The target is a Nudix hydrolase domain-containing protein from Candidatus Kaiserbacteria: MKLFVGAKALVHYKGKILLVRESDNYEEGAQSGKWDVVGGRIESSEEVRDGLVREVEEESGLSVAPVHLMGAFDGFPVIKGEKCHVVRLYFLCEATTDEVVLSKDHDEFLWIEPQNSGDLVLMDDIAEMLKAVATLISRVS

The starting design is a 93-residue minibinder: SEKEKQIAEVVAEAKEQLLEEKFGKNEDGKPVLTNEQYLRVMRVFDEGMKKVAEEEGLSDEELKKRRKAFLKIIKFEKGQFVVNEEALEESSQ

This is the structural model for those sequences.
Amino acid sequence: MKLFVGAKALVHYKGKILLVRESDNYEEGAQSGKWDVVGGRIESSEEVRDGLVREVEEESGLSVAPVHLMGAFDGFPVIKGEKCHVVRLYFLCEATTDEVVLSKDHDEFLWIEPQNSGDLVLMDDIAEMLKAVATLISRVS
Amino acid sequence: SEKEKQIAEVVAEAKEQLLEEKFGKNEDGKPVLTNEQYLRVMRVFDEGMKKVAEEEGLSDEELKKRRKAFLKIIKFEKGQFVVNEEALEESSQ
């Protein structure tokens, strides 16, 4: 079974987190219609945070500072007919602007307050991570 | 043009902020910034560019291009914000 490491960014700007929605054109569209965060697969020759910052720039046009590892999750999706093991690492990342330019892999973005996500269809990891971020941000004020 | 002058002023201000930061050094002897230092520099750049966009107009694509050009001075490598001193010292804008 193939093992992949993905890094996911909880990109924060002025009390809000960046969410993105996978476009219908994405081949791995098992998560189509659900809100996700930016990020992607880490290449074998790069460190996790280096790959995270690269993927955030590619997917959103933003440059961010990775601040804190928030959580780690496992998934066993079928990718191109093959069961794989995907480890997903979530980092809180600080941005200095909210001006997003999406790649073609996503058709929509939204900046939300993490405590106000109740109407959105979220991946389970994201729902858990938004709760954790909401707690962290409220303590800092 | 007036827009190009304002962009150049924003870049100069962000470079000045960067020069005021006291760099650490990594294992390779390269100058590095903390997260807070990086964020201070990038706030100067991004807030300045937002003001140019409001006054003169900038597309999202143009802003992305300008930010990418500025970030040739500061790259995230091996978990660190590394300053490219040669790029910082060049004055050919």

The target's site includes helix residues (Arg49, Asp50, Val53, Glu57), a stretch from Gly61 to Pro66, and an acidic segment from Glu94 to Val101. The binder meets it with its second and third helices and a pair of strands joined by a loop. All structures here, and all verdicts on binding, are computed rather than measured. Each mutant is built on the template, the best design so far, and compared with it.

## Mutant 1: F76Y and F81Y

Problem: Would F76Y with F81Y be expected to raise or lower binding?

Solution: Lower it sharply, most likely. In the template, the binder's Phe76 rests on the target's Arg49, Asp50, Val53 and Pro66, and its Phe81 on Ala65. With a hydroxyl on each ring, no reliable complex emerges. Burying a polar group can be costly, but either change could be responsible.

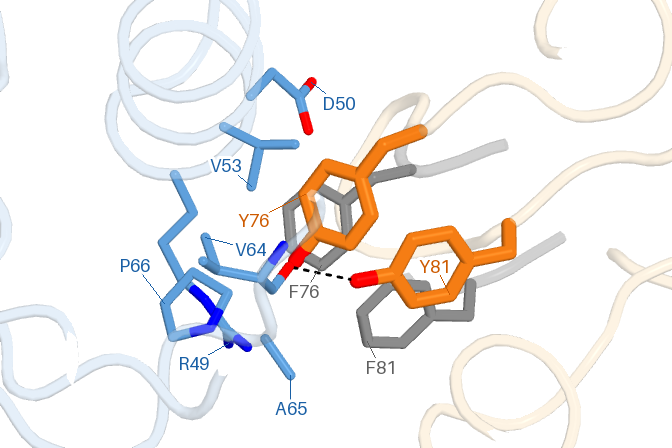
F76Y and F81Y near the target's Arg49, Asp50, Val53, Ala65 and Pro66, with old side chains gray, new ones orange and target residues blue. These views use one predicted model apiece and draw its polar contacts as dashes; the text follows the consensus of the predictions, so the two can differ.

## Mutant 2: K15L and D46T

Problem: I need a binder at least as good as the template. Does K15L with D46T clear that bar?

Solution: No, it is predicted to fall far short. The binder's Lys15 has no steady target contact, whereas its Asp46 hydrogen-bonds to the target's Thr96 and lies against Thr97. The mutant finds no convincing placement, perhaps because threonine cannot replace that carboxylate.

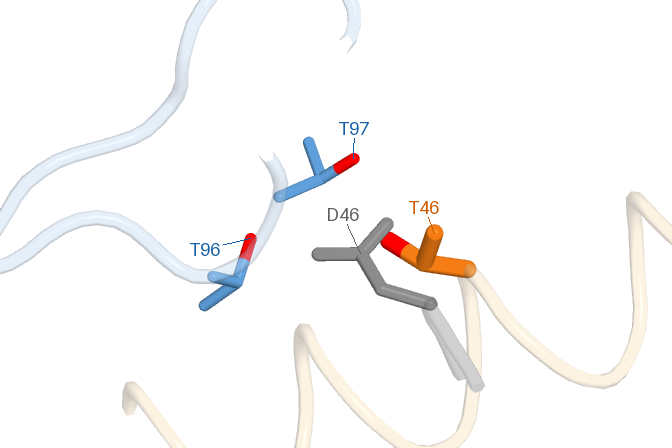
D46T beside the target's Thr96 and Thr97.

## Mutant 3: D46S and K68R

Problem: Which way does predicted affinity move with D46S and K68R?

Solution: Steeply downward, with no dependable binding arrangement. The binder's Lys68 only grazes the target's Glu57, so suspicion falls again on losing the hydrogen bond from Asp46, though neither mutant isolates it.

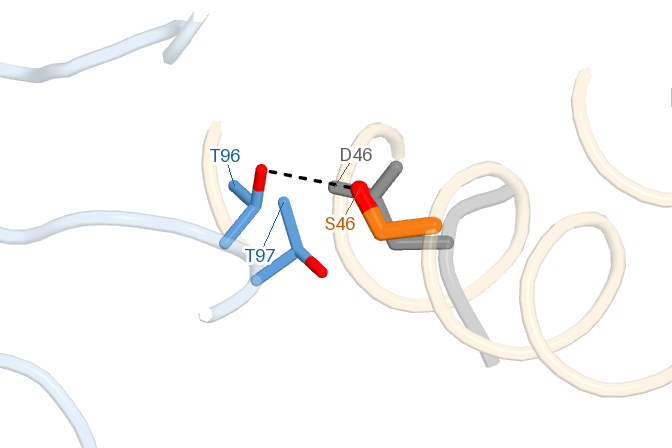
D46S beside the target's Thr96 and Thr97.

## Mutant 4: E20K and F76Y

Problem: Should E20K with F76Y strengthen or weaken predicted binding?

Solution: Neither; it stays about the same. Binder position 20 remains off the interface, Tyr76 keeps phenylalanine's partners, and the binder's Lys78 gains contact with the target's Glu47. Tyrosine seems tolerable at 76, which makes F81Y the likelier problem in mutant 1.

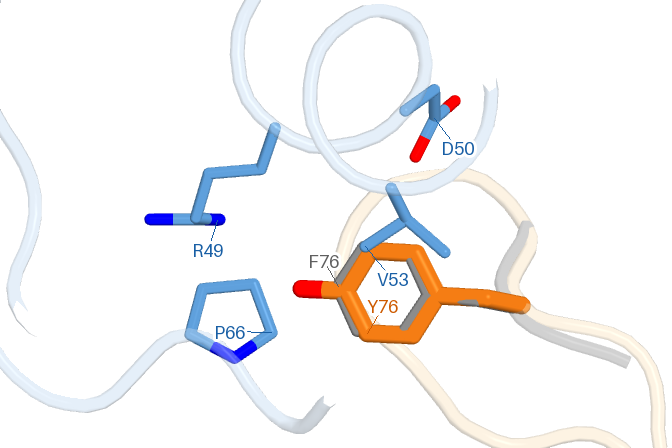
F76Y against the target's Arg49, Asp50, Val53 and Pro66.

## Mutant 5: L39N and K64M

Problem: Does L39N with K64M at least match the template?

Solution: No, predicted binding is far weaker, and the complex is uncertain. In the template, the binder's Leu39 sits against the target's Ala65 and Glu94, and its Lys64 against Gly61 and Val101. Making the first polar, or removing the second's positive charge near an acidic surface, could each hurt.

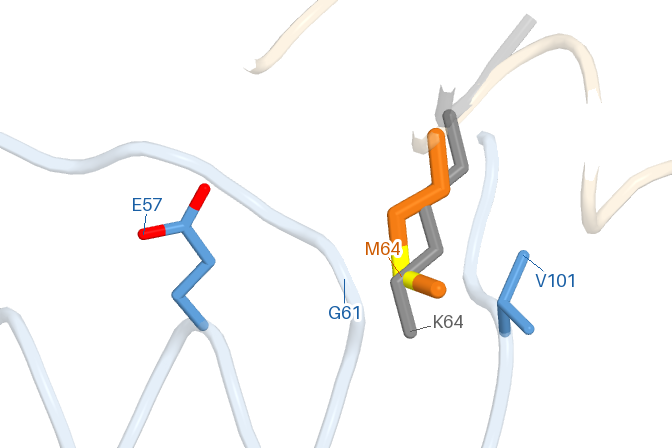
K64M near the target's Glu57, Gly61 and Val101.

## Mutant 6: L63H and G79H

Problem: Where do L63H and G79H take predicted affinity?

Solution: Far downward, leaving no trustworthy placement. The template's Leu63 touches the target's Glu99, while the backbone of its Gly79 hydrogen-bonds to the target's Asp50. Glycine permits loop shapes that other residues resist, so histidine may disturb that bond, though L63H could also contribute.

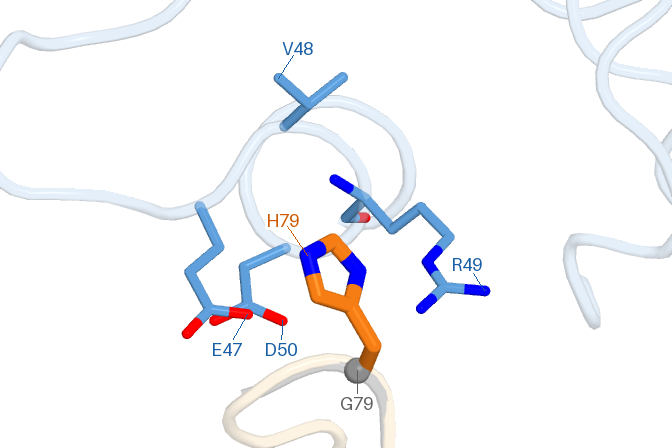
G79H, laid onto the earlier design's pose, near the target's Glu47, Val48, Arg49 and Asp50.

## Mutant 7: Y38F and E47D

Problem: Would Y38F with E47D be expected to raise or lower binding?

Solution: Raise it, most likely. The binder's Tyr38 hydrogen-bonds to the target's Ser63, whereas Phe38 merely brushes Ser63, Val64 and Ala65. Binder position 47 has no steady contact either way. Elsewhere, the binder's Leu39 gains the target's Thr96 and its Asp60 gains Val101, suggesting a slightly different seating. The hydrogen bond looks dispensable, though neither change can take sole credit. Both enter the template.

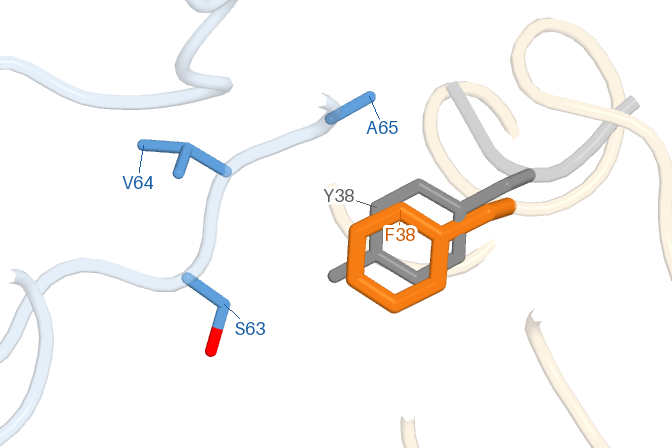
Y38F beside the target's Ser63, Val64 and Ala65.

## Mutant 8: L71P

Problem: Is L71P at least as good as the new template?

Solution: No, it is predicted to fall short. Leucine and proline both just skim the target's Ser63. However, the binder's Arg67 switches its hydrogen bond from the target's Gly61 backbone to that of Glu99, which the binder's Lys50 now touches too. Proline probably distorts the third helix.

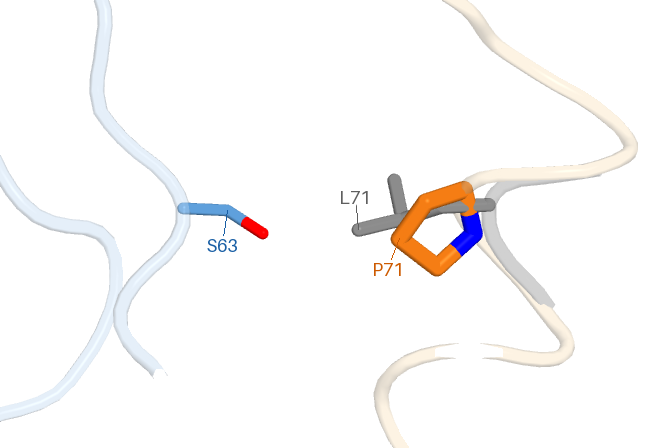
L71P near the target's Ser63.

## Mutant 9: F38L and R43P

Problem: Which way does predicted affinity move with F38L and R43P?

Solution: Sharply downward, with no credible complex. The template's Phe38 lightly touches the target's Ser63 to Ala65, and its Arg43 leans on Thr96. Proline lacks the backbone NH a helix needs and may disrupt the second helix, although losing the ring could matter too.

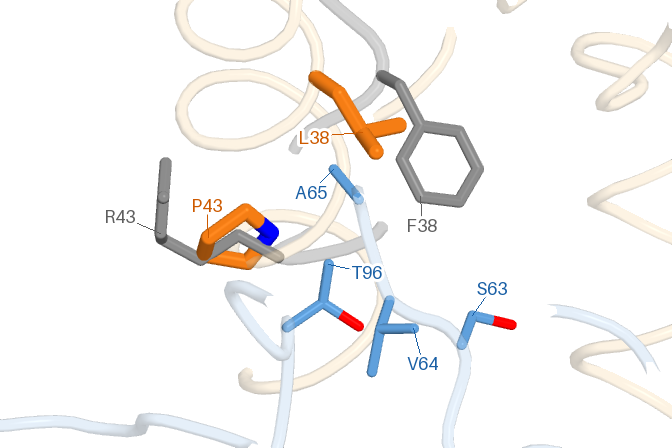
F38L and R43P near the target's Ser63, Val64, Ala65 and Thr96.

## Mutant 10: D60E and F76Y

Problem: Should D60E with F76Y strengthen or weaken predicted binding?

Solution: Weaken it, most likely. The binder's Asp60 nestles against the target's Val101, but the longer Glu60 only grazes Val100 and Val101. Tyr76 again keeps the ring's contacts and seemed harmless in mutant 4, so D60E is the likelier cause.

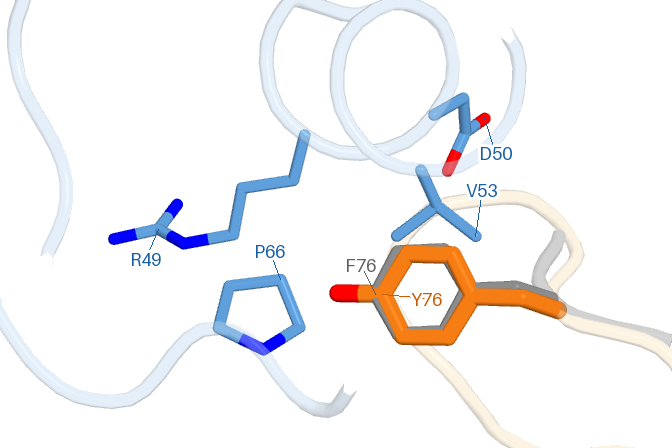
F76Y against the target's Arg49, Asp50, Val53 and Pro66.

## Mutant 11: M42F and L63F

Problem: Does M42F with L63F measure up to the template?

Solution: No, it is predicted to fall far short. The binder's Phe42 keeps methionine's contact with the target's Thr96 and adds Ser63, but its Phe63 hardly reaches Glu99, where leucine sat closely. The binder's Leu39 and Asp46 also lose their packing against Thr96. The rigid rings may be too bulky for close seating.

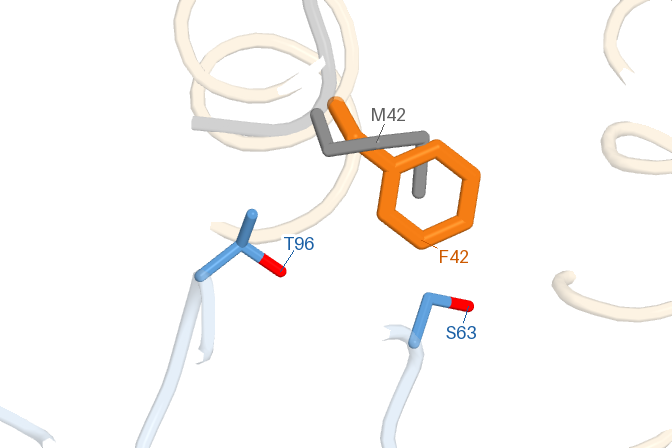
M42F beside the target's Ser63 and Thr96.

## Mutant 12: L39P and D46L

Problem: Where do L39P and D46L take predicted affinity?

Solution: Far downward, and the placement becomes unreliable. The template's Leu39 spans the target's Ala65, Glu94 and Thr96, and its Asp46 hydrogen-bonds to Thr96. Proline may bend the second helix, and leucine's side chain cannot make that bond. Either might suffice.

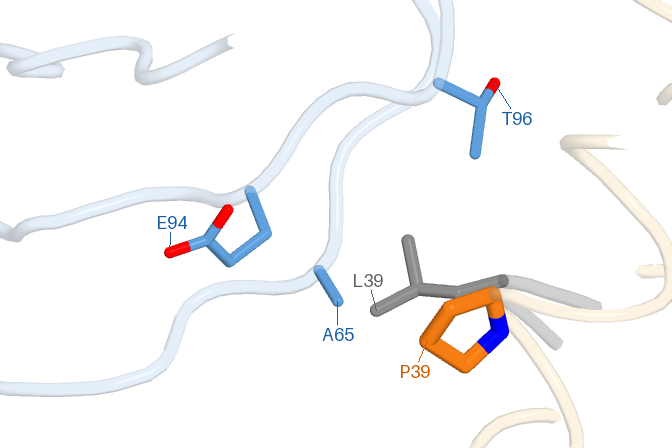
L39P, laid onto the earlier design's pose, near the target's Ala65, Glu94 and Thr96.

## Mutant 13: K75R

Problem: Would K75R be expected to raise or lower binding?

Solution: Neither; it likely stays about level. This binder strand position keeps its positive charge and has no steady target contact with either side chain. The template keeps lysine.

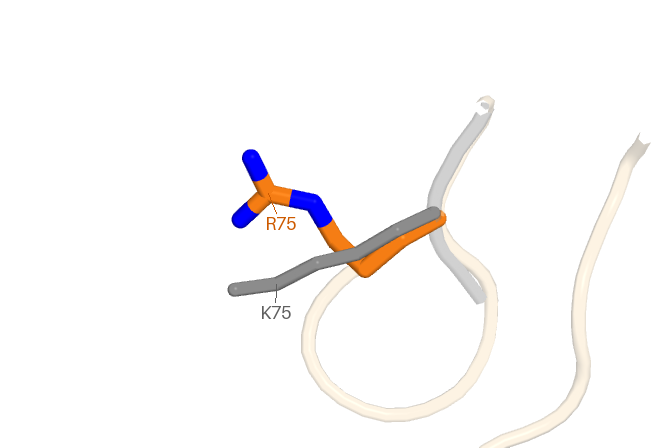
K75R, with no target residue close enough to draw.

## Mutant 14: E77Q

Problem: Does E77Q hold its own against the template?

Solution: Yes, it is predicted to roughly match it. Glutamate and glutamine both just brush the target's Asp50, so any repulsion relieved is probably small. The change is not carried forward.

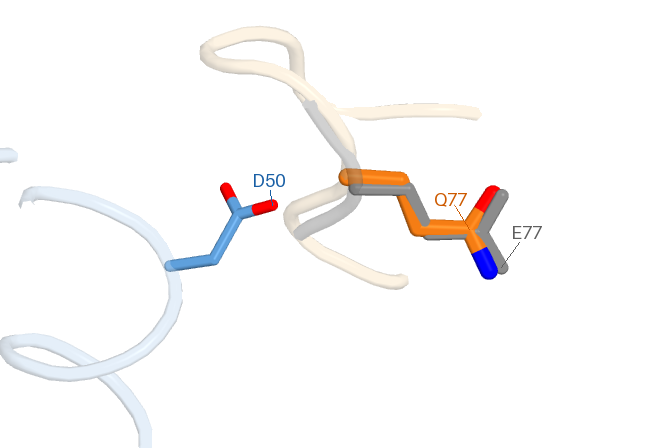
E77Q near the target's Asp50.

## Mutant 15: A53I

Problem: Which way does predicted affinity move with A53I?

Solution: Upward. The binder's Ala53, in the second helix, has no steady target contact, but isoleucine reaches the target's Glu99. The binder's Lys50 now forms a salt bridge with the target's Asp98 and touches Glu99, and its Arg67 hydrogen-bonds to the Glu99 backbone. The extra nonpolar bulk seems to settle the binder against this acidic loop. A53I joins the template.

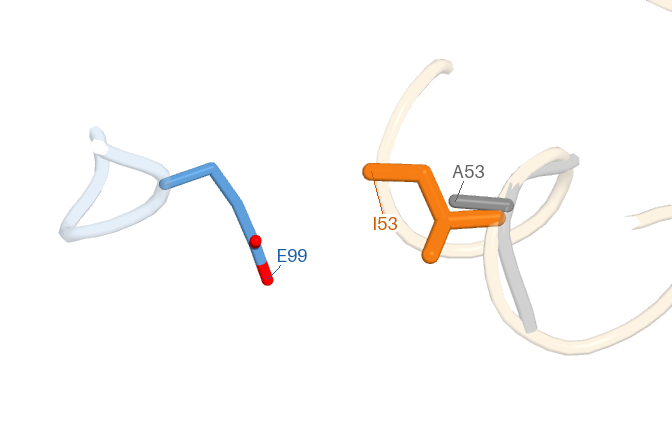
A53I beside the target's Glu99.

## Mutant 16: K64R and L71M

Problem: Should K64R with L71M strengthen or weaken predicted binding?

Solution: Strengthen it, most likely. The binder's Lys64 rests on the target's Val101. Arg64 keeps that contact and adds a salt bridge to Glu57 and hydrogen bonds to the backbones of Glu57 and Val101, a job suited to its broad guanidinium group. The binder's Met71 lies against the target's Ser63 as leucine did, and its Leu63 gains Val101. Arginine offers the clearer explanation, but it is not tested alone. Both changes are kept.

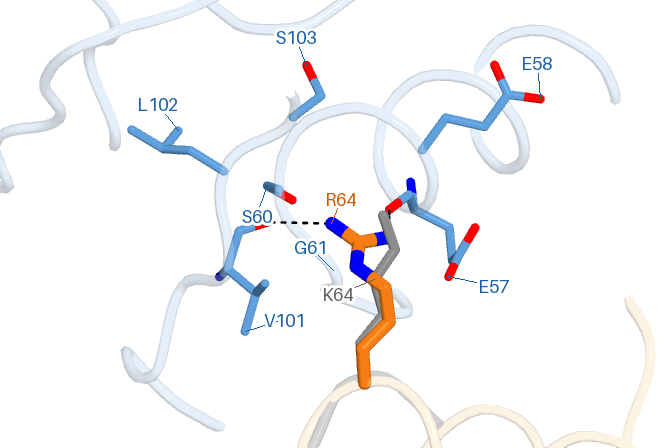
K64R among the target's Glu57, Gly61 and Val101.

## What this target wants

The best design is mutant 16, which carries Y38F, E47D, A53I, K64R and L71M. It has a confidently modelled interface and is predicted to bind far better than the starting design.

Its sequence is: SEKEKQIAEVVAEAKEQLLEEKFGKNEDGKPVLTNEQFLRVMRVFDDGMKKVIEEEGLSDEELRKRRKAFMKIIKFEKGQFVVNEEALEESSQ

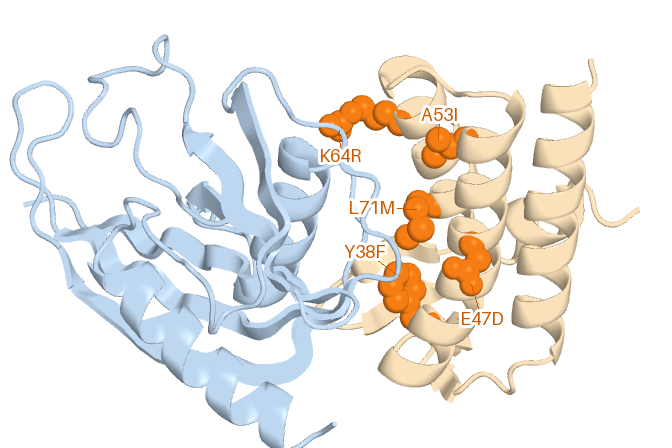
The whole final complex, with the target pale blue, the binder pale orange and side chains that differ from the start as orange spheres.

Along the binder's second helix, the predictions favor nonpolar Phe38, Leu39 and Met42 against the target's Ser63, Ala65 and Thr96, with Asp46 supplying a hydrogen bond to Thr96. Binder Ile53 reaches the target's Glu99, and Lys50 pairs with Asp98.

In the third helix, they favor arginines at 64 and 67 to engage the target's Glu57 and exposed backbone, Asp60 and Leu63 against Val101, and Met71 against Ser63. The binder's strands contribute aromatic rings at 76 and 81, while the loop backbone at Lys78 and Gly79 holds the target's Asp50.

The predictions argue against prolines in the contact helices, replacing Asp46 or Gly79, a polar residue at 39, lengthening Asp60, rings at 42 and 63, and tyrosine at 81. Most of these warnings rest on paired changes, so individual blame is uncertain. Conservative swaps at binder positions 75 and 77 are predicted to matter little.